A histidine on the target, proline dehydrogenase from Propionibacteriaceae, lined a pocket that held the C-terminal tryptophan of a 70-residue minibinder. From there the site spread across neighbouring target helices. All structures and outcomes here were computed, with effects on binding judged from predicted complexes rather than measured.

Target sequence: MSELVMRWAGRDQVRRAAMASPAARELVARYVAGERLDDLVPVLHSLVDKGLLVSVEYLGHPVTALGDAEANRAGYLELITGLAAEGLAKGAEISVRLSLLGQELGAQGEEFALQAARRITRMASNAGALVTLDMSGSEFVDSTLGTWVQLNQDLPSIGATVQAALHRTERDLANLAMPGGRIRLCKGAFRESRAVAFRNRHEIDLAFVRGLRILMKSQAVPLVATHDPRLIAIAEELIRRAGRAPDSYEFQMLYGVRPLELRRLADIGHSARSYVPYGPGWYEYYLHGLVERPDNLALFMRSLMGKR

Starting binder: MKKSDWHNLTREDTVELLEDFENGIDVDGESDTFDEFLSFYVDKEELENPTDFTQIQKIMIFFFADKHGW

In silico complex, binder last:
Amino acid sequence: MSELVMRWAGRDQVRRAAMASPAARELVARYVAGERLDDLVPVLHSLVDKGLLVSVEYLGHPVTALGDAEANRAGYLELITGLAAEGLAKGAEISVRLSLLGQELGAQGEEFALQAARRITRMASNAGALVTLDMSGSEFVDSTLGTWVQLNQDLPSIGATVQAALHRTERDLANLAMPGGRIRLCKGAFRESRAVAFRNRHEIDLAFVRGLRILMKSQAVPLVATHDPRLIAIAEELIRRAGRAPDSYEFQMLYGVRPLELRRLADIGHSARSYVPYGPGWYEYYLHGLVERPDNLALFMRSLMGKR
Amino acid sequence: MKKSDWHNLTREDTVELLEDFENGIDVDGESDTFDEFLSFYVDKEELENPTDFTQIQKIMIFFFADKHGW
């Protein structure tokens, strides 16, 4: 049985089970704004009505060939067109993963990813939206930042994401922190060797704070991407010490994760952006690996019957 | 300081915490228990209410956070 057929079968079964349960539907909808633009649009309107900025992550199909990257490029372009049609594009952020555009497919893939990102960023800019390049594993950080440099030359609104966990990040911040440059700071998500990354949570937290200090003292626009209450409080203090106006930084949090805290930050005058994943690949990114194990699948199905 | 108290930091607490971070002091001992995980990913209202998190909420938050690293 091909891996593709196995993945489709597992996705359909789990999604059908989740959609058959009201509790399951509510749980999935808490963190993922669905598969299609029609599912996303009401979520974004609701967030904007609450005074939040929005960022959208397109969850495309896994990429094993340039055809997959082409399909994902089309998905990003359709997203931007749809947001513009709904009056949601102005001030929205599109978070773009270069791996979905073929970055990891060798030299042809890197070139395709650069040109796709250029086209996506130009279309977003014409619609009044922003693009931030999302993080990559350490092997592709040079490629991602190189793409940023090339795009920045004629599309200066392009943002970048850096990972506090990587040893290189403090050096990269010195090169990225240009006046008005949008820089998202995250802890990091990739399993890396100790040669290139901090592995200890304490060291990563310390590195995050050092990154915050660098960004808050710079002329860049820090995008503080964390749910950690300590780091949020520290960021608020550093913002105060630097005398930053609300339009010179952002707090960013994942959709459905601590929504009241993000609302609190907006209500007291901070720029606060909800990062909203949606797309046809959401199951593959979040649940497929989990439910492949029978014990986890049983736990998942049984847990859907619990209350909040 | 208890992890549940992180949702209610005063400015004075925050300044002390920032000084501890700047001096390289280990603030929390780096525990991996689920309750400590929850303190980063749920609102304080959910931590203070008697409502239990379902096992699927825990699983979703864990895998979602693992993919984003926020």
């Amino acid at each position: 049985m091909s891996e593709l057929v196995m993945r489709w079968a597992g996705r359909d079964q789990v999604r059908r089970a989740a959609m058959a349960s009201p509790a399951a539907r509510e749980l999935v909808a808490r963190y993922v704004a669905g598969e299609r633009l029609d599912d996303l649009v009401p979520v974004l309107h609701s967030l904007v009505d609450k005074g939040l900025l929005v960022s959208v992550e397109y969850l495309g199909h896994p990429v094993t060939a340039l055809g997959d990257a082409e399909a994902n490029r089309a998905g990003y372009l359709e997203l931007i067109t749809g947001l513009a049609a709904e009056g949601l594009a102005k001030g929205a952020e599109i978070s773009v993963r270069l791996s979905l555009l073929g970055q990891e497919l060798g030299a042809q893939g890197e070139e395709f990813a650069l040109q796709a990102a250029r086209r996506i960023t130009r279309m977003a800019s014409n619609a009044g939206a922003l693009v931030t390049l999302d993080m990559s594993g350490s092997e592709f950080v040079d490629s991602t930042l190189g793409t940023w440099v090339q795009l920045n030359q004629d599309l200066p609104s392009i943002g970048a994401t850096v990972q506090a966990a990587l040893h290189r990040t403090e050096r990269d911040l010195a090169n990225l922190a240009m006046p008005g440059g949008r820089i998202r700071l995250c802890k990091g998500a990739f399993r890396e060797s100790r040669a290139v990354a901090f592995r200890n949570r304490h060291e990563i937290d310390l590195a995050f704070v050092r990154g915050l200090r660098i960004l808050m003292k710079s002329q860049a626009v820090p995008l503080v991407a964390t749910h950690d209450p300590r780091l949020i409080a520290i960021a608020e203090e550093l913002i105060r010490r630097a005398g930053r106006a609300p339009d010179s930084y952002e707090f960013q949090m994942l959709y459905g994760v601590r929504p009241l805290e993000l609302r609190r930050l907006a209500d007291i005058g901070h720029s606060a952006r909800s990062y909203v994943p949606y797309g046809p690949g959401w199951y593959e990114y979040y649940l497929h690996g989990l439910v492949e194990r029978p014990d986890n699948l049983a736990l998942f199905m049984r847990s859907l019957m619990g209350k909040r | 300081m208890k992890k549940s108290d992180w949702h209610n930091l005063t400015r004075e607490d925050t300044v002390e915490l920032l000084e501890d971070f700047e001096n390289g002091i280990d603030v929390d001992g780096e525990s991996d228990t689920f309750d400590e995980f929850l303190s980063f990913y749920v609102d304080k209202e959910e931590l203070e209410n008697p409502t239990d998190f379902t096992q699927i909420q825990k699983i979703m938050i864990f895998f979602f956070a693992d993919k984003h690293g926020w």

Each design was built on the best so far, called the working design, and compared with it.

## Design 1: Glu22Asp and Glu46Asp

The Glu22Asp and Glu46Asp variant was predicted to keep roughly the starting affinity. Although shorter, Asp22 still formed a salt bridge with target Arg213. Asp46 lost the bridge to target Arg30, and binder Asp28 lost its own to target Arg230, suggesting that those lost pairs contributed little. Neither substitution was kept.

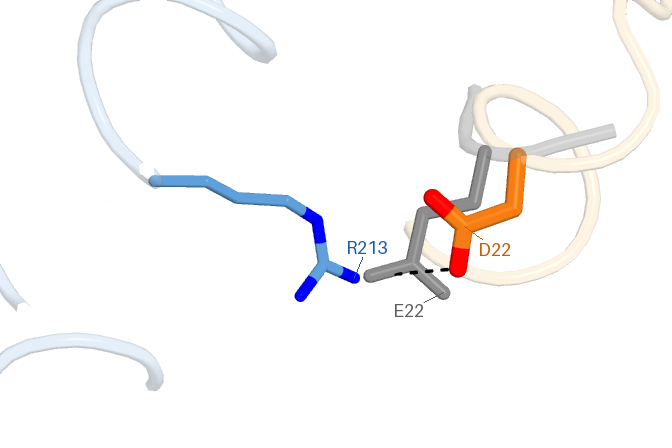
Glu22Asp beside target Arg213, with the old side chain in gray, the new one in orange and the target in blue. These views use one predicted model apiece and draw its polar contacts as dashes; a bond that most other predictions lack is treated as absent in the text.

## Design 2: Ser39Trp and Gln57Arg

Due to Ser39Trp and Gln57Arg, the modelled interaction was reinforced. In helix 3, Trp39 grazed target Pro229, where serine had made no lasting contact. In helix 5, Gln57 had brushed target Leu27 and Arg30, while Arg57 put a like charge near Arg30. These contacts did not explain the gain, and neither substitution could be credited alone. Both entered the working design.

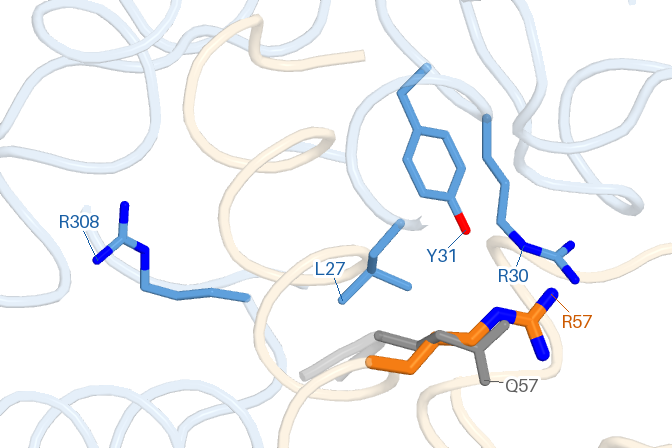
Gln57Arg with target Leu27, Arg30, Tyr31 and Arg308.

## Design 3: Leu17Ile and Asp43His

Once Leu17Ile and Asp43His were made, the predicted interaction was severely undermined. Binder loop residue Asp43 had hydrogen-bonded to the backbone of target Leu260 and Glu261, a role well suited to a small carboxylate, whereas His43 found no stable partner. Ile17 kept target Ile234 but lost Arg230, and binder His7 also lost its contacts. The missing backbone bonds were a plausible cause, though not isolated. The pair was dropped.

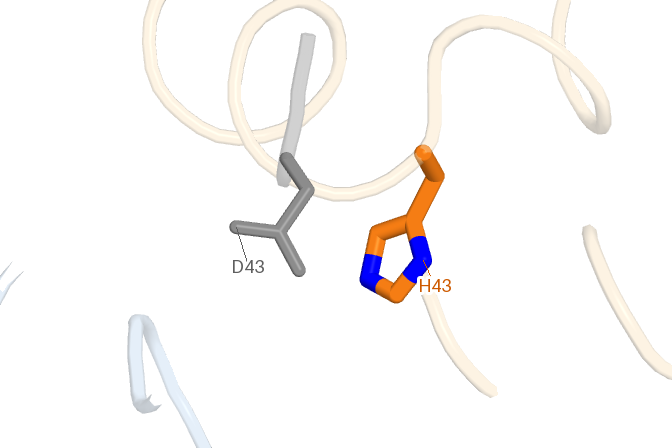
Asp43His, with the old binder laid onto the new pose and no target residue near enough to draw.

## Design 4: Phe34Glu

The Phe34Glu variant's computed affinity appeared higher than the working design's. Neither side chain at this helix 3 position steadily touched the target. Elsewhere, binder Trp70 gained backbone hydrogen bonds with target Thr226 and His227, so the benefit may have been indirect. Glu34 was carried forward.

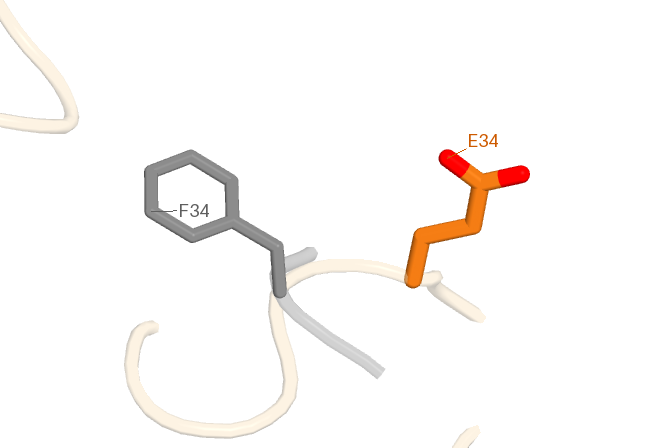
Phe34Glu, with the old binder overlaid on the new pose and no target residue close enough to show.

## Design 5: Trp6Glu

The Trp6Glu variant was predicted to lose a great deal of affinity. In helix 1, Trp6 had rested against target Pro229 and Arg230, while Glu6 reached only Arg230. Binder Leu18 also left target Ile234. A broad aromatic face probably covered the proline in a way a small, charged side chain could not. Trp6 stayed.

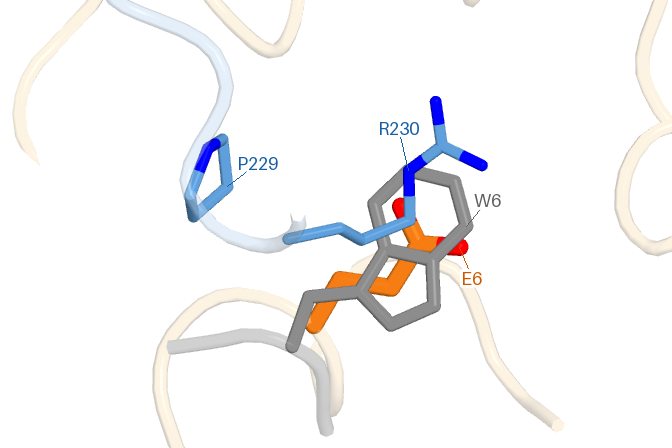
Trp6Glu against target Pro229 and Arg230.

## Design 6: Phe21Tyr

With Phe21Tyr, the modelled interaction was essentially undisturbed. Both rings reached from helix 2 to target Asp205, Leu206, Val209 and Ile234. Tyrosine added a hydrogen bond to target Arg230, perhaps only repaying the cost of drawing its hydroxyl out of water. Phe21 was retained.

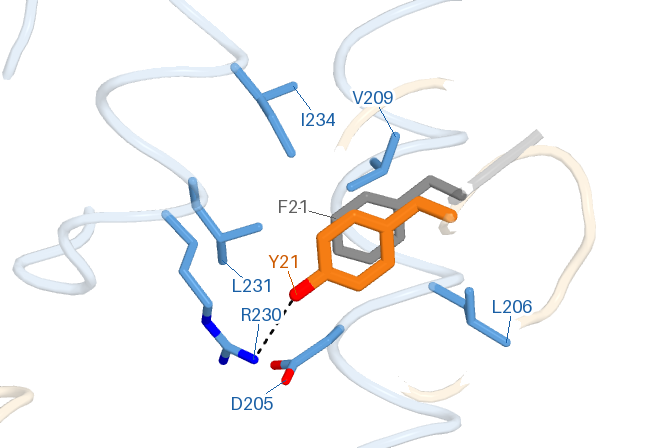
Phe21Tyr among target Asp205, Leu206, Val209, Arg230 and Ile234.

## Design 7: His7Met and Phe40Ile

Once His7Met and Phe40Ile were introduced, the predicted interaction was weakened. Met7 lay against target Pro229 and Arg258 but lacked histidine's hydrogen bond to Arg258. Ile40 kept target Asp228 and traded Arg201 for Pro229, while binder Trp70 lost its backbone bonds. Lost hydrogen bonding could account for the decline, but the two substitutions were not separated. Neither was kept.

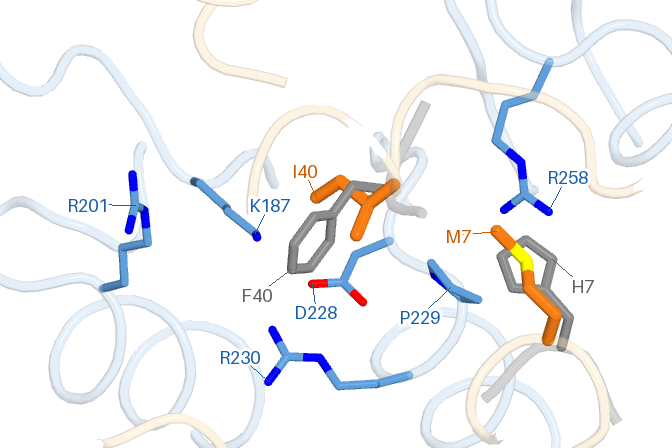
His7Met and Phe40Ile with target Arg201, Asp228, Pro229, Arg230 and Arg258.

## Design 8: Arg57Met

The Arg57Met variant's predicted affinity seemed about the same as the working design's. Arg57 had leaned on target Arg30 despite their like charges, and Met57 only skimmed target Leu27 and Arg30. Relief from repulsion may have offset the lost packing. Arg57 stayed, although it appeared dispensable.

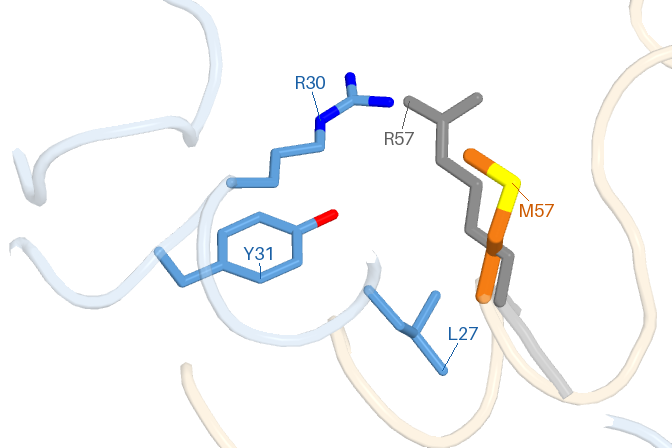
Arg57Met near target Leu27, Arg30 and Tyr31.

## Design 9: Gly69Thr

The Gly69Thr variant was expected to lose affinity. In the binder's tail, Gly69 had formed backbone-to-backbone hydrogen bonds with target Lys187 and Gly188. Thr69 added packing against target Gly188, Ala189 and Phe190 but gave up the Lys187 bond. A branched side chain probably hindered the close backbone approach that glycine allowed. Gly69 remained.

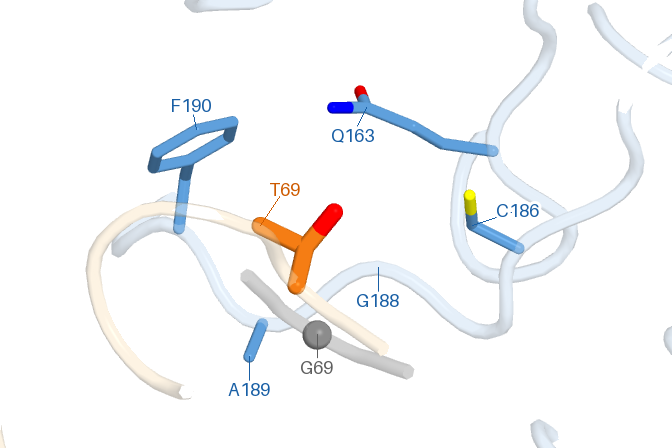
Gly69Thr beside target Gln163, Cys186, Gly188, Ala189 and Phe190.

## Design 10: Glu22Trp and Phe63Glu

Due to Glu22Trp and Phe63Glu, the computed interaction was badly undermined. Glu22 had paired with target Arg213, and Phe63 in helix 5 had covered target Leu290. The variant could not be placed reliably, so its contacts were unknown. A carboxylate would suit a leucine surface poorly, but either substitution could have been responsible. Both were discarded.

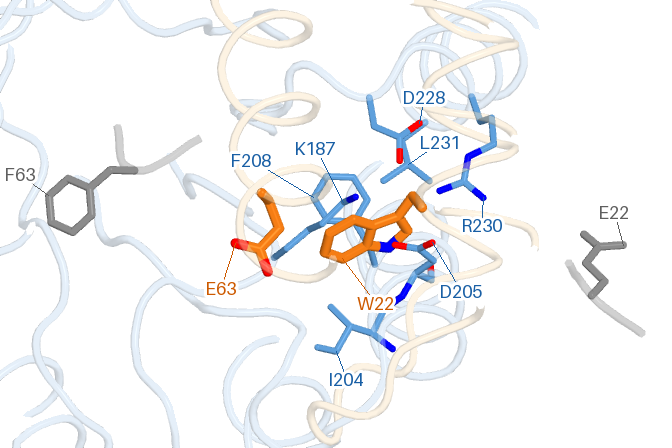
Glu22Trp and Phe63Glu, with the variant laid onto the earlier pose and target residues including Lys187, Asp205, Phe208 and Arg230.

## Design 11: Trp70Phe

Once Trp70Phe was made, the predicted interaction was largely preserved. The smaller ring occupied the same pocket, against target residues including Ala225, His227, Met253 and Tyr275. It lost target Cys186 and the backbone bond with His227, but apparently filled enough of the space. The working design kept Trp70.

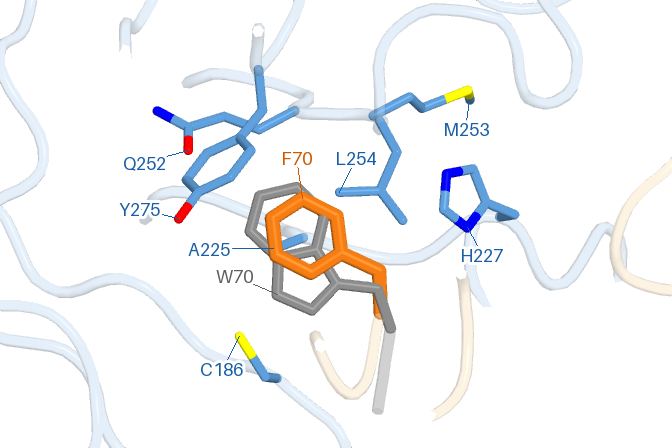
Trp70Phe among target Cys186, Ala225, His227, Met253 and Tyr275.

## Design 12: Ile61Ser

Compared with the working design, the Ile61Ser variant seemed to have higher modelled affinity. In helix 5, Ile61 had made only glancing contact with target Tyr31 and Tyr286. Ser61 hydrogen-bonded to Tyr31 and fitted against both it and target Val257, so a small polar group probably suited this spot. Binder Asp28 also gained a salt bridge with target Arg230. Ser61 was carried forward.

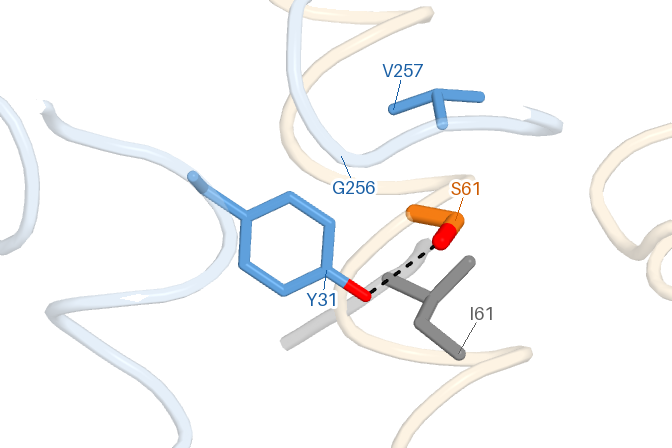
Ile61Ser with target Tyr31, Gly256 and Val257.

## Design 13: Gly69Ile

The Gly69Ile variant was predicted to lose affinity sharply. Ile69 pressed against target Gln163, Gly188 and Ala189 and, like threonine, kept the backbone bond to Gly188 while losing that to Lys187. Binder Val42 also lost its backbone bond to target Arg258. Again, added packing seemed a poor exchange for glycine's close fit. The substitution was rejected.

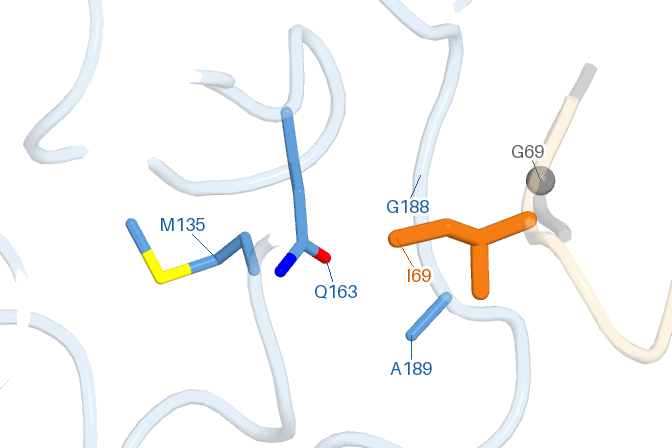
Gly69Ile near target Met135, Gln163, Gly188 and Ala189.

## Design 14: Trp39Ser

Trp39Ser left the computed interaction practically undisturbed. By this stage Trp39 had no persistent target contact, and the restored serine had none either. The large ring therefore seemed unnecessary in this background, leaving the gain in design 2 unexplained. The working design was unchanged.

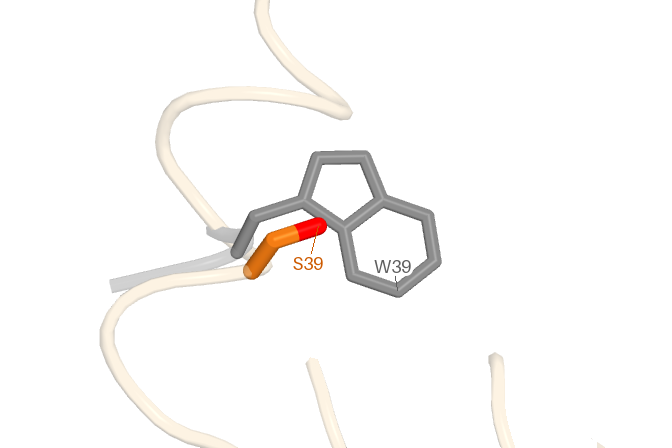
Trp39Ser, with no target residue near enough to draw.

## Design 15: Glu22Lys

Once Glu22Lys was made, the modelled interaction held at about the working design's level. Lys22 still lay against target Arg213, but the salt bridge gave way to like charges near target Arg213 and Arg241. Tolerance of a reversed charge suggested that the bridge mattered little, perhaps because water screened it. Glu22 stayed.

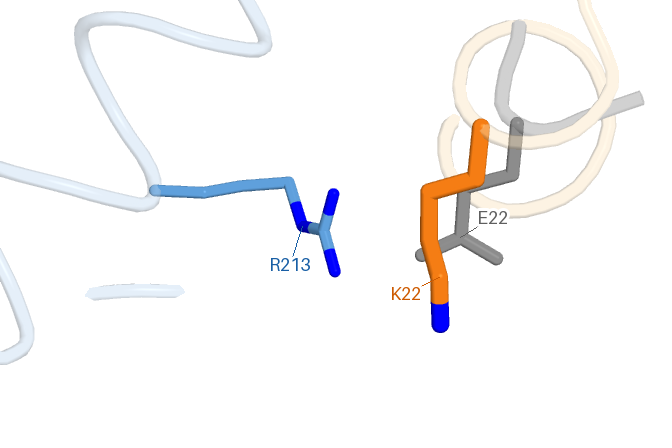
Glu22Lys beside target Arg213.

## Design 16: Trp70Phe with Ser61 in place

The Trp70Phe variant's predicted affinity again seemed about equal to the working design's. This time Phe70 kept target Cys186 and the backbone bonds with Thr226 and His227 but lost Leu254, while binder Gly69 lost its bond to target Gly188. The pocket appeared to accept either aromatic ring. Trp70 was retained.

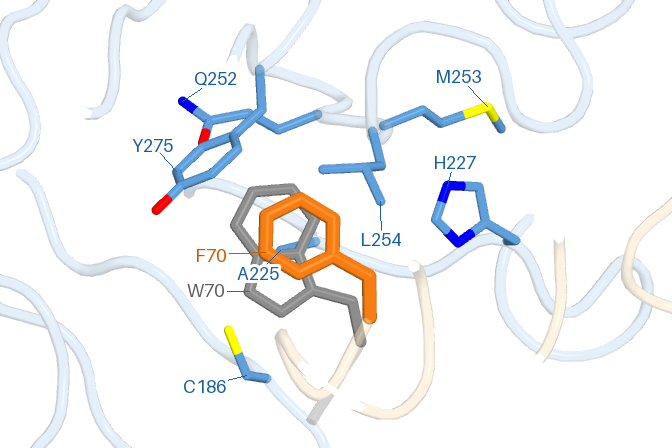
Trp70Phe with target Cys186, His227, Gln252, Leu254 and Tyr275.

## Design 17: Arg11Tyr and Glu34Val

The Arg11Tyr and Glu34Val variant was expected to lose affinity. In helix 2, Arg11 had formed a salt bridge with target Glu237 while lying against target Arg240; Tyr11 offered only a hydrogen bond to Arg240. Val34, like glutamate, made no steady contact. The decline could have come from the lost bridge, from removing the previously favorable Glu34, or from both. Neither substitution was kept.

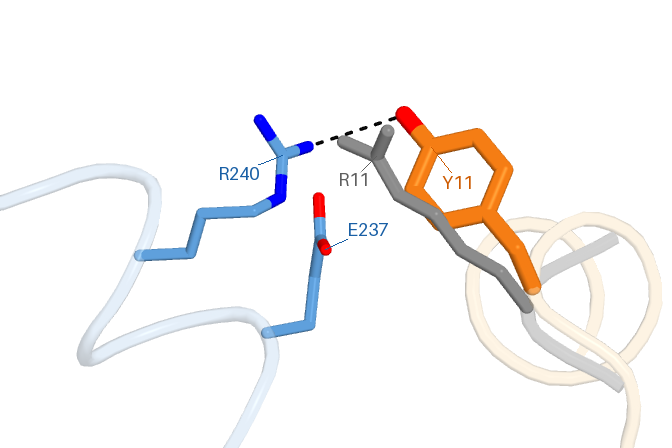
Arg11Tyr with target Glu237 and Arg240.

## What the predictions favored

The best design overall was design 12, which carried Phe34Glu, Ser39Trp, Gln57Arg and Ile61Ser. It was predicted to bind far better than the start, with a confidently modelled interface.

Final binder: MKKSDWHNLTREDTVELLEDFENGIDVDGESDTEDEFLWFYVDKEELENPTDFTQIRKIMSFFFADKHGW

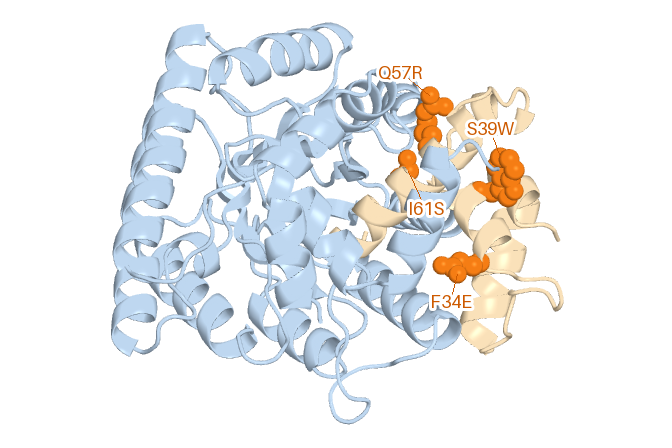
The whole final complex, with the target pale blue, the binder pale orange and the side chains that differ from the start as orange spheres.

The clearest preferences were for a broad aromatic at binder position 6 over target Pro229, a small hydrogen-bonding residue at 61 beside target Tyr31, and glycine at 69 against the target backbone. Tryptophan or phenylalanine served at binder position 70, and phenylalanine or tyrosine at 21. Glutamate was favored over phenylalanine at 34, without a direct contact to explain it.

Paired substitutions gave less certain support for keeping binder Asp43 and His7 as hydrogen-bonding partners, Arg11 as a salt-bridge partner, and Leu17, Phe40 and Phe63 as hydrophobic packing. Binder positions 22, 39, 46 and 57 each tolerated some change. Above all, the predictions favored avoiding an acid in place of the binder's Trp6 and a branched side chain in place of its Gly69.